# A nanobody against the lipoprotein TssJ

A methionine sits in a loop of TssJ among glycine, alanine and proline, offering a flexible, greasy side chain to a binder. Charged residues and a short stretch of strand lie nearby. This is the site on our target, a type VI secretion system lipoprotein from Acetobacteraceae, and the binder is a 121-residue nanobody.

Target sequence: MRRRSLPALAASLAGPVLAPPSCASRPMPTRLALRVSASDDVNPDGAGMPKPIRVRILQLAGIAALSRASFFALDADPAKVLGTDLLASEDVLLGPGQAVTLEQEAKPGTLYLGVVGAFFAIESARWQAWAPVRPGARNAYVARLGTAAAAITKGET

Starting nanobody: QVQLVESGGGLVQAGGSLRLSCAASGFTFSNSWMAWYRQAPGKEREWVAAIFSSGSRTRYADSVKGRFTISRDNAKNTVYLQMNSLKPEDTAVYYCNVWELVSRTSIEDYWGQGTQVTVSA

A model of the two together, with the target as the first chain:
């Protein structure tokens, strides 16, 4: 097999190799640390019994589509409803009084974190909430699923 | 396989007491949510009481609050419903219900066959 030497071109361009790596040090990953909790009286059914709730966590480039969404259209096909605003989606189930912690790197372009609860009493529930994401930083959140309301705030527990 | 067996039903005079038991097998009892429901003839099934996995949190329907007490014994895999100051309107078949999260996205829901409670005037 042929042997090829490549040293001459690299030596001639030693100047560009010595340039400061300023751009390479700027892209910081965006980190999400989210605690999601459900109250003891979360999501009562038609008989009044607290039940598990399906929670959808959304990484979003914008909130305009989410703010205008009907729950049923969003639940059926979030990609169709949210379009280019939707960067990632994850579902978890929470039982009454249960909590989970989710830690992950956000998709590039994520500016908001959305929380959607599939409440039985959907017509009277505050079923969505969102909070801003600071790119390039660690972002910590507490999301709470109450009787018929979802909420999210920045902060550790 | 999950199995739930209710017992302790019967006939009692108004003002009396009964203690229902629900013996459970086939799952990790300490990590489940358990409830009692009841259904009177010609009526929809209604929730009565719930006890959550912590064991220290209980909830009651308004119609039984102050009269009924739910409890659990994890060592015996058993849930109890202590029913005091019984009224004729408490007459129903009482069902034990268990639900558990089997994954982050999946729930299973189990029911017993029920036990009859009859409260005579």
């Amino acid at each position: 097999m042929r042997r090829r030497s490549l040293p001459a071109l690299a030596a001639s361009l030693a100047g560009p190799v010595l340039a400061p790596p300023s751009c390479a040090s700027r892209p910081m990953p965006t980190r999400l640390a989210l605690r999601v909790s459900a109250s003891d009286d979360v999501n009562p059914d038609g008989a009044g019994m607290p039940k598990p709730i399906r929670v959808r966590i959304l990484q979003l480039a914008g909130i305009a589509a989410l703010s205008r969404a009907s729950f049923f259209a969003l639940d059926a096909d979030p990609a169709k409803v949210l379009g280019t605003d939707l960067l990632a989606s994850e579902d978890v189930l929470l039982g009454p009084g249960q909590a989970v912690t989710l830690e992950q790197e956000a998709k590039p372009g994520t500016l908001y974190l959305g929380v959607v609860g599939a409440f039985f009493a959907i017509e009277s529930a505050r079923w969505q909430a969102w909070a801003p994401v600071r790119p390039g930083a660690r972002n910590a959140y507490v999301a709470r699923l109450g009787t018929a309301a979802a909420a999210i705030t920045k902060g550790e527990t | 396989q999950v199995q739930l067996v209710e017992s302790g039903g019967g006939l009692v005079q108004a003002g009396g007491s009964l203690r229902l038991s629900c013996a459970a097998s086939g799952f990790t009892f300490s990590n489940s949510w358990m409830a009692w429901y009841r259904q009177a003839p010609g009526k929809e099934r209604e929730w009565v009481a719930a006890i959550f996995s912590s064991g220290s949190r209980t909830r009651y329907a308004d119609s039984v609050k102050g009269r009924f007490t739910i409890s659990r014994d994890n060592a015996k895999n058993t849930v109890y419903l202590q029913m005091n100051s019984l009224k004729p309107e408490d007459t129903a078949v009482y069902y034990c219900n268990v639900w558990e999260l089997v994954s982050r996205t999946s729930i299973e829901d189990y029911w017993g066959q029920g036990t009859q409670v009859t409260v005579s005037a």

All structures here are models, and every verdict on binding is a prediction drawn from them rather than a measurement. Numbering runs sequentially along each chain, without an antibody scheme, and changes are always in the binder.

At the start, the binder's framework residues Y37 and W47 meet that methionine, M49. In CDR1, W33 lies against target G95, P96 and Q98. CDR2 faces target D40, while CDR3 reaches target K51, P52 and L93.

## CDR2 and the aspartates

The first variant changes F to N at position 52 and R to S at position 59, both in CDR2. F52 rests against target D40 and P96, while R59 only grazes D40 and D41. The variant underperforms the starting design in silico, and no reliable bound arrangement emerges. Losing a ring over a proline or a positive charge near aspartates could each be costly, but this pair cannot separate the two.

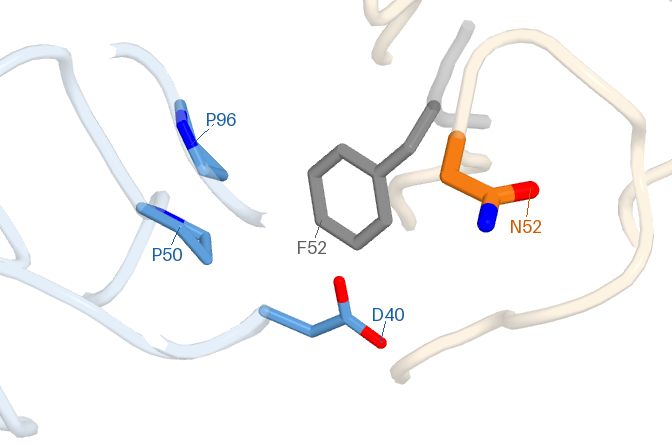
The F to N change at position 52 near target D40, P50 and P96, with the old side chain gray, the new one orange and target residues blue. These views use one predicted model apiece and draw its polar contacts as dashes; some don't hold up in repeat predictions, and the text doesn't count them.

## CDR3 along the strand

Next come T to L at position 105 and I to Y at position 107. T105 brushes target D91 and L93, and I107 lies against P52 and L93. In silico, this variant outperforms the start and becomes the best design so far.

L105 now contacts target D91 and V92, and Y107 meets K51 and P52. Elsewhere, binder W47 gains a backbone hydrogen bond with target A47, Y37 also reaches A47, and target G95 trades binder W33 for W99. The larger side chains probably cover more surface, though neither can take the credit alone.

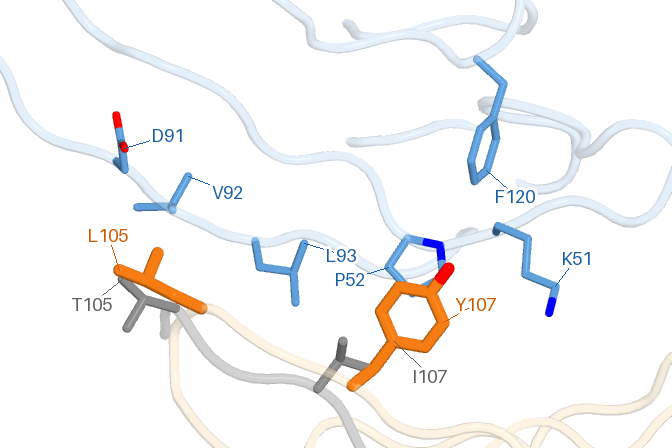
T to L at position 105 and I to Y at position 107, with target K51, P52, D91, V92 and L93.

## Both flanks of the site

The next variant changes R to Y at position 59 and L to I at position 101 in CDR3. In the best design so far, R59 forms a salt bridge with target D40, and L101 touches L93. The pair underperforms in silico and is dropped. Y59 lies against D40 but cannot pair charges with it, a plausible cost. I101 still meets L93, while binder W99 loses target G95 and L105 loses V92.

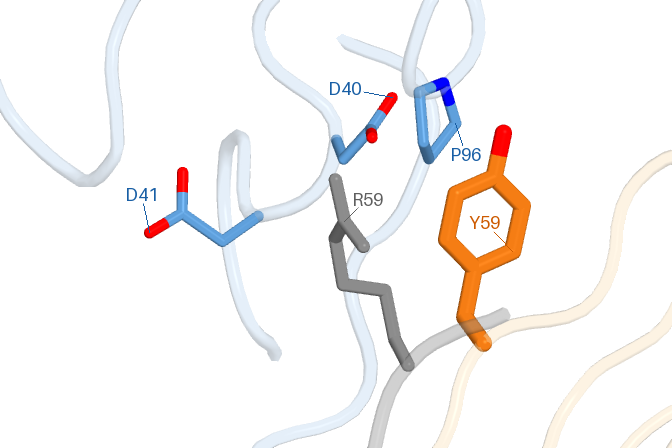
R to Y at position 59, beside target D40, D41 and P96.

Now A becomes L at position 35 in CDR1, and L becomes R at position 105. A35 touches target M49, and L105 contacts D91 and V92. This variant underperforms in silico by a wide margin, leaving no trustworthy complex to inspect. Leucine may crowd the methionine, although the arginine could also be responsible.

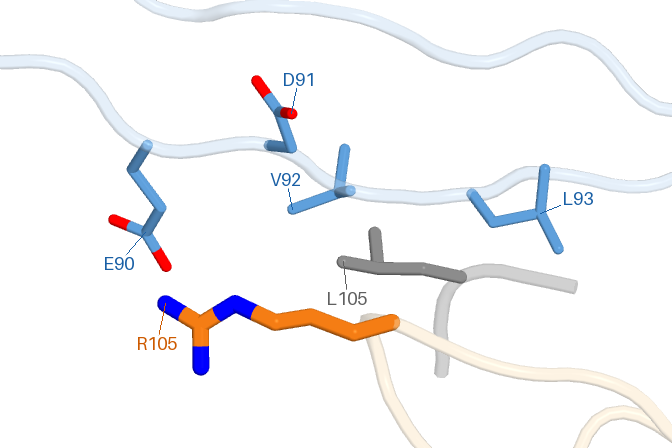
L to R at position 105, near target E90, D91, V92 and L93.

## Position 107 and its partners

Another variant changes S to T at position 106 and Y to F at position 107. S106 skims target L93, while Y107 lies against K51 and P52. The result underperforms the best design so far in silico. T106 remains marginal, and F107 contacts P52 and L93 in place of K51. Binder W99 again loses target G95, and L105 loses V92. The tyrosine hydroxyl may help position the loop, but threonine's added branch could also disturb it.

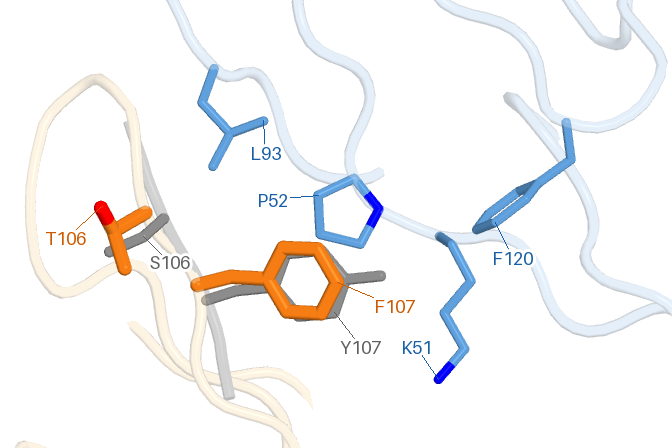
S to T at position 106 and Y to F at position 107, with target K51, P52, L93 and F120.

Y to F at position 107 is then combined with R to E at position 59. The tyrosine contacts target K51 and P52, and the arginine pairs with D40. Here the variant underperforms heavily in silico, and its placement on the target is uncertain. Since F107 still allows a modeled complex in the previous variant, repulsion between E59 and target D40 and D41 is the likelier culprit.

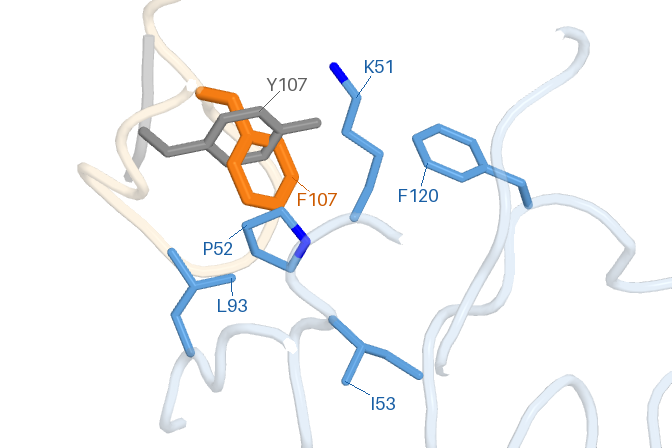
Y to F at position 107 near target K51, P52, L93 and F120, with the variant laid onto the earlier design's pose.

The following changes are L to T at position 105 and Y to V at position 107, replacing side chains that cover target D91, V92, K51 and P52. Together they underperform in silico, so L105 and Y107 stay. T105 keeps only D91, V107 hardly reaches P52 and L93, and binder D109 loses its salt bridge with target K51. These shorter side chains probably leave too much surface uncovered.

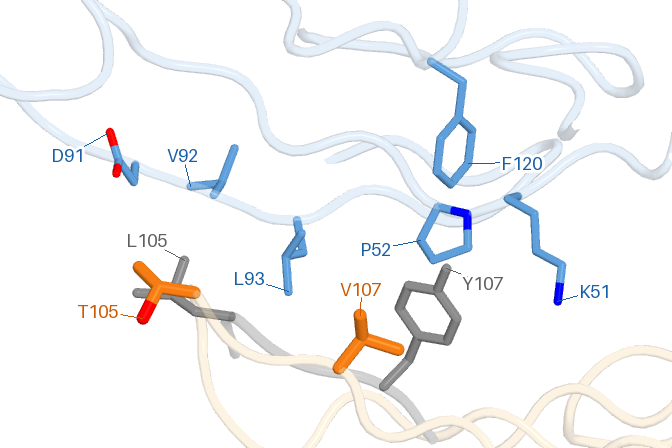
L to T at position 105 and Y to V at position 107, with target K51, P52, D91, V92 and L93.

## The center of the site

At the base of CDR3, W becomes F at position 99 and E becomes R at position 100. W99 contacts target K51, P52, G95 and P96, whereas E100 has no consistent partner on the target. This variant strongly outperforms the best design so far in silico, and both changes are carried forward.

F99 keeps K51, P52 and P96 and adds M49. Binder W33 gains target G95 and Q98, though L105 loses V92. The smaller ring may fit better between the methionine and prolines. R100 still makes no lasting contact, but its reversed charge could affect the loop or the approach to an acidic surface, so the credit stays with the pair.

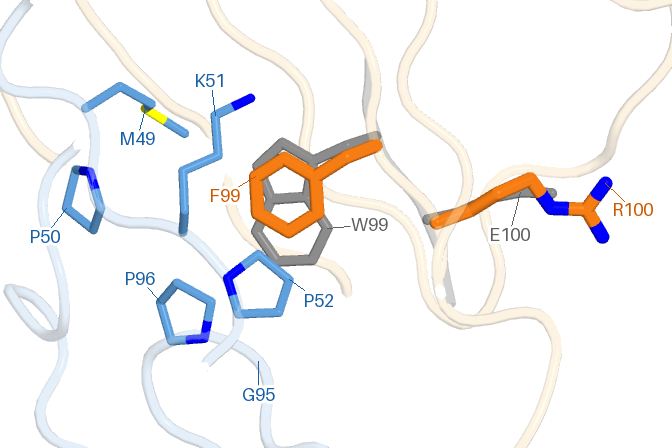
W to F at position 99 and E to R at position 100, with target M49, K51, P52, G95 and P96.

## The charged edges

A single change follows, R to H at position 59. In the current model, R59 only lightly touches target D40 and D41. The variant underperforms markedly in silico. Yet H59 lies against D40 and hydrogen bonds to it, so the contacts do not explain the loss. Histidine is mostly uncharged at neutral pH, and every replacement tried here removes a positive charge, which suggests that charge matters even without a steady salt bridge.

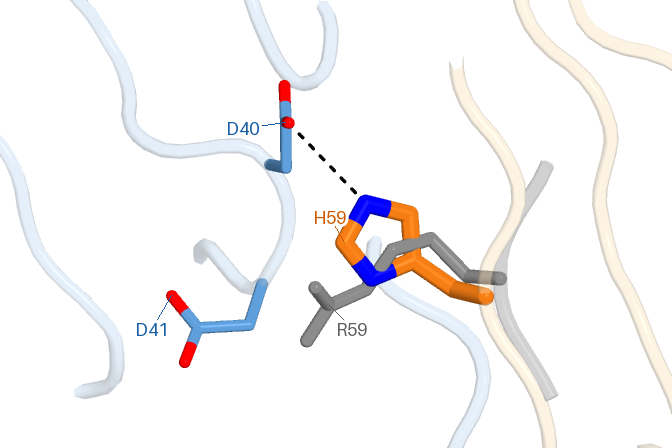
R to H at position 59, beside target D40 and D41.

In CDR3, D changes to E at position 109, where D109 forms a salt bridge with target K51. The variant outperforms in silico and becomes the best design so far. E109 keeps the bridge, and binder Y37 gains a hydrogen bond to K51. The extra methylene may let the lysine sit where it can reach both partners.

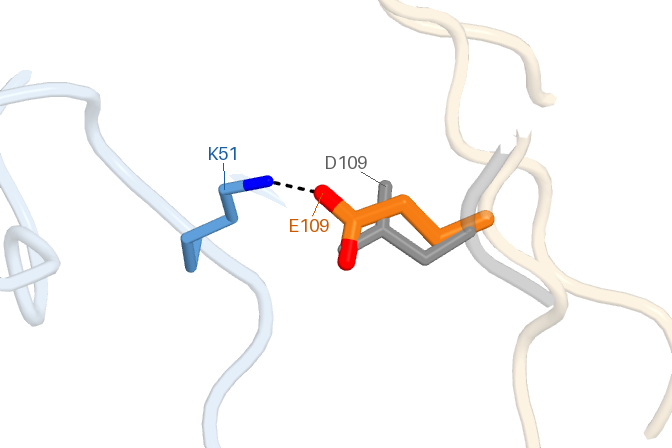
D to E at position 109, with target K51.

## Around the target's L93

L to I at position 101 is now tried alone. L101 contacts target P52 and L93. In silico the variant performs about level with the best design so far, and leucine stays. I101 keeps only L93, while binder R104 gains target V92, perhaps an even trade. This tolerance hints that Y59 caused the earlier loss when paired with I101, although the background has since changed.

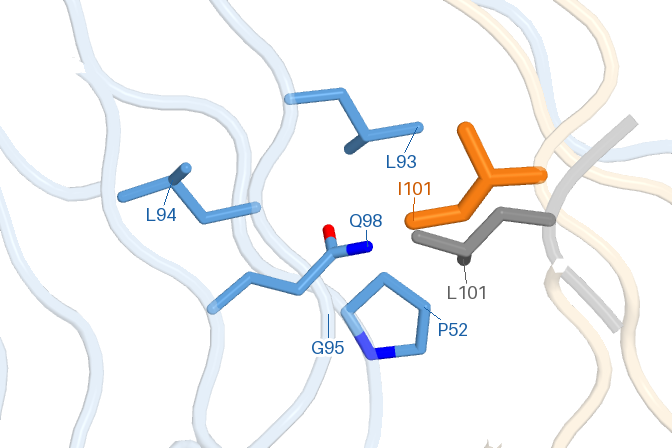
L to I at position 101, near target P52, L93, G95 and Q98.

The next variant changes A to V at position 35 and L to Y at position 101. A35 touches target M49, and L101 sits against P52 and L93. It underperforms severely in silico, with no dependable binding arrangement. Either larger side chain could cause crowding. Both variants that enlarge position 35 fare poorly, though each carries a second change.

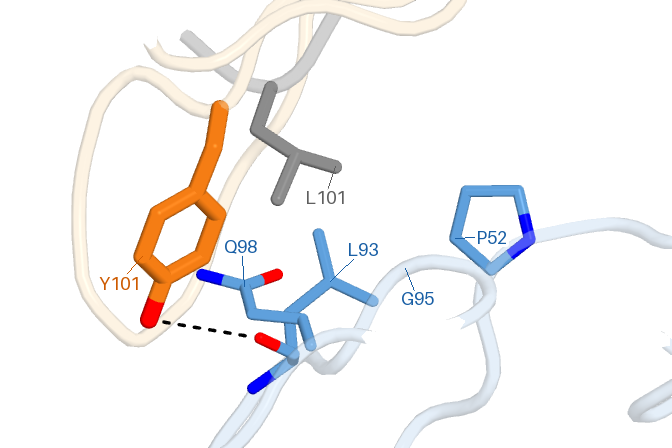
L to Y at position 101, near target P52, L93, G95 and Q98.

Then L becomes A at position 101 and Y becomes D at position 107, replacing two residues that both contact target P52 and L93. The variant again underperforms greatly in silico. A101 keeps L93 and D107 forms a salt bridge with target R54, but the binder shifts. Its W33 and R59 find new contacts, while W33 loses target Q98 and its hydrogen bond to P96, and W47 loses its backbone bond with A47. The new charge pair apparently cannot repay the lost hydrophobic cover and hydrogen bonds.

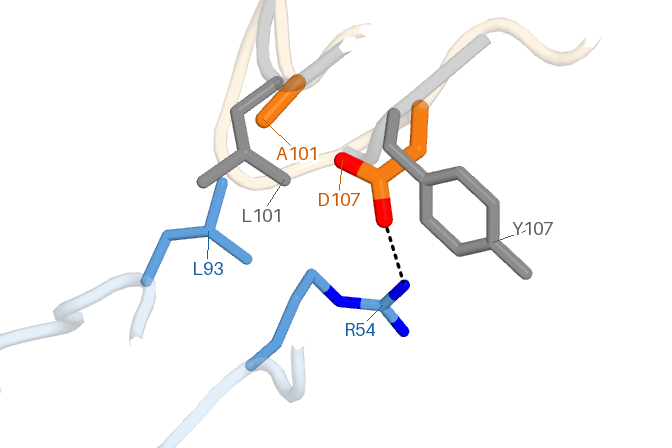
L to A at position 101 and Y to D at position 107, with target R54 and L93 and the old binder laid onto the new pose.

## CDR2 over the target's P96

F to N at position 52 returns as a single change. F52 rests against target D40 and P96. This variant underperforms by a large margin in silico. N52 holds no consistent contact with the target, probably because a short polar amide cannot replace a broad ring against proline.

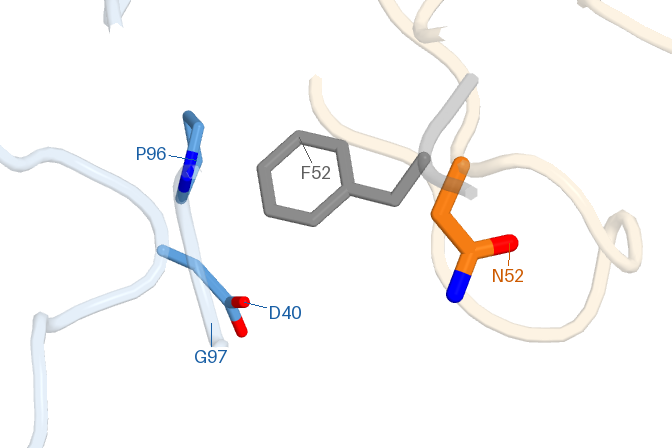
F to N at position 52, near target D40, P96 and G97.

Another variant changes F to I at position 52 and Y to K at position 107. F52 covers target D40 and P96, and Y107 covers P52 and L93. In silico, the pair substantially underperforms the best design so far. Both new residues keep those partners, and binder F99 loses target M49. The contacts explain little of so large a drop, but flat rings may suit the prolines better, and K107 brings a positive charge near target K51.

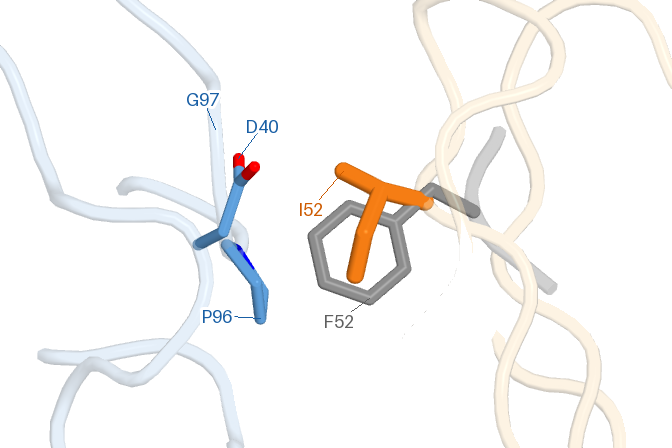
F to I at position 52, near target D40, P96 and G97.

## What TssJ asks of a binder

The best design overall carries L105, Y107, F99, R100 and E109. It far outperforms the start in silico, and its interface is modeled with confidence.

Final nanobody: QVQLVESGGGLVQAGGSLRLSCAASGFTFSNSWMAWYRQAPGKEREWVAAIFSSGSRTRYADSVKGRFTISRDNAKNTVYLQMNSLKPEDTAVYYCNVFRLVSRLSYEEYWGQGTQVTVSA

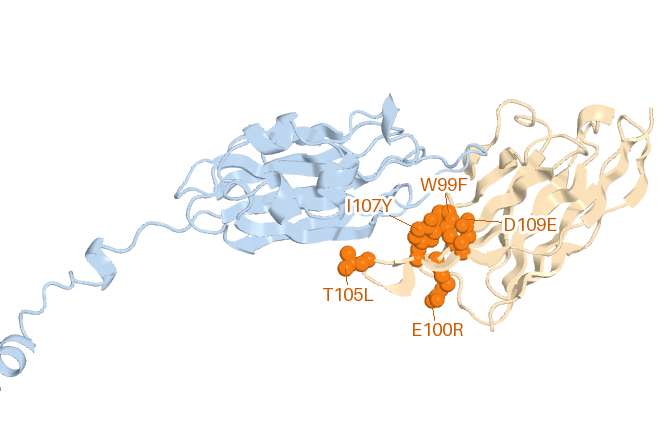
The final complex, with the target pale blue, the binder pale orange and side chains that differ from the start shown as orange spheres.

The predictions favor enclosing target M49 with binder Y37, W47 and F99, alongside small alanines at positions 35 and 50. They favor rings against the target's prolines, with W33 and F52 at P96, Y107 at P52, and F99 touching both. Position 101 suits leucine or isoleucine against target L93. Beside it, L105 meets target D91, and R104 makes a backbone hydrogen bond with L93 and a salt bridge with E90. W33, Y37, W47, A50, R57 and R104 are never varied, so their roles rest on modeled contacts alone.

At the edges, the predictions favor complementary charges, with R57 and R59 near target D40 and E109 paired with K51. The clearest things to avoid are asparagine at position 52 and histidine at position 59. Paired changes also argue against other replacements for R59, bulk at position 35, tyrosine or alanine at 101, and small or charged residues at 107. A new hydrogen bond or salt bridge does not by itself improve predicted binding, so judge each change by what it does to the whole interface.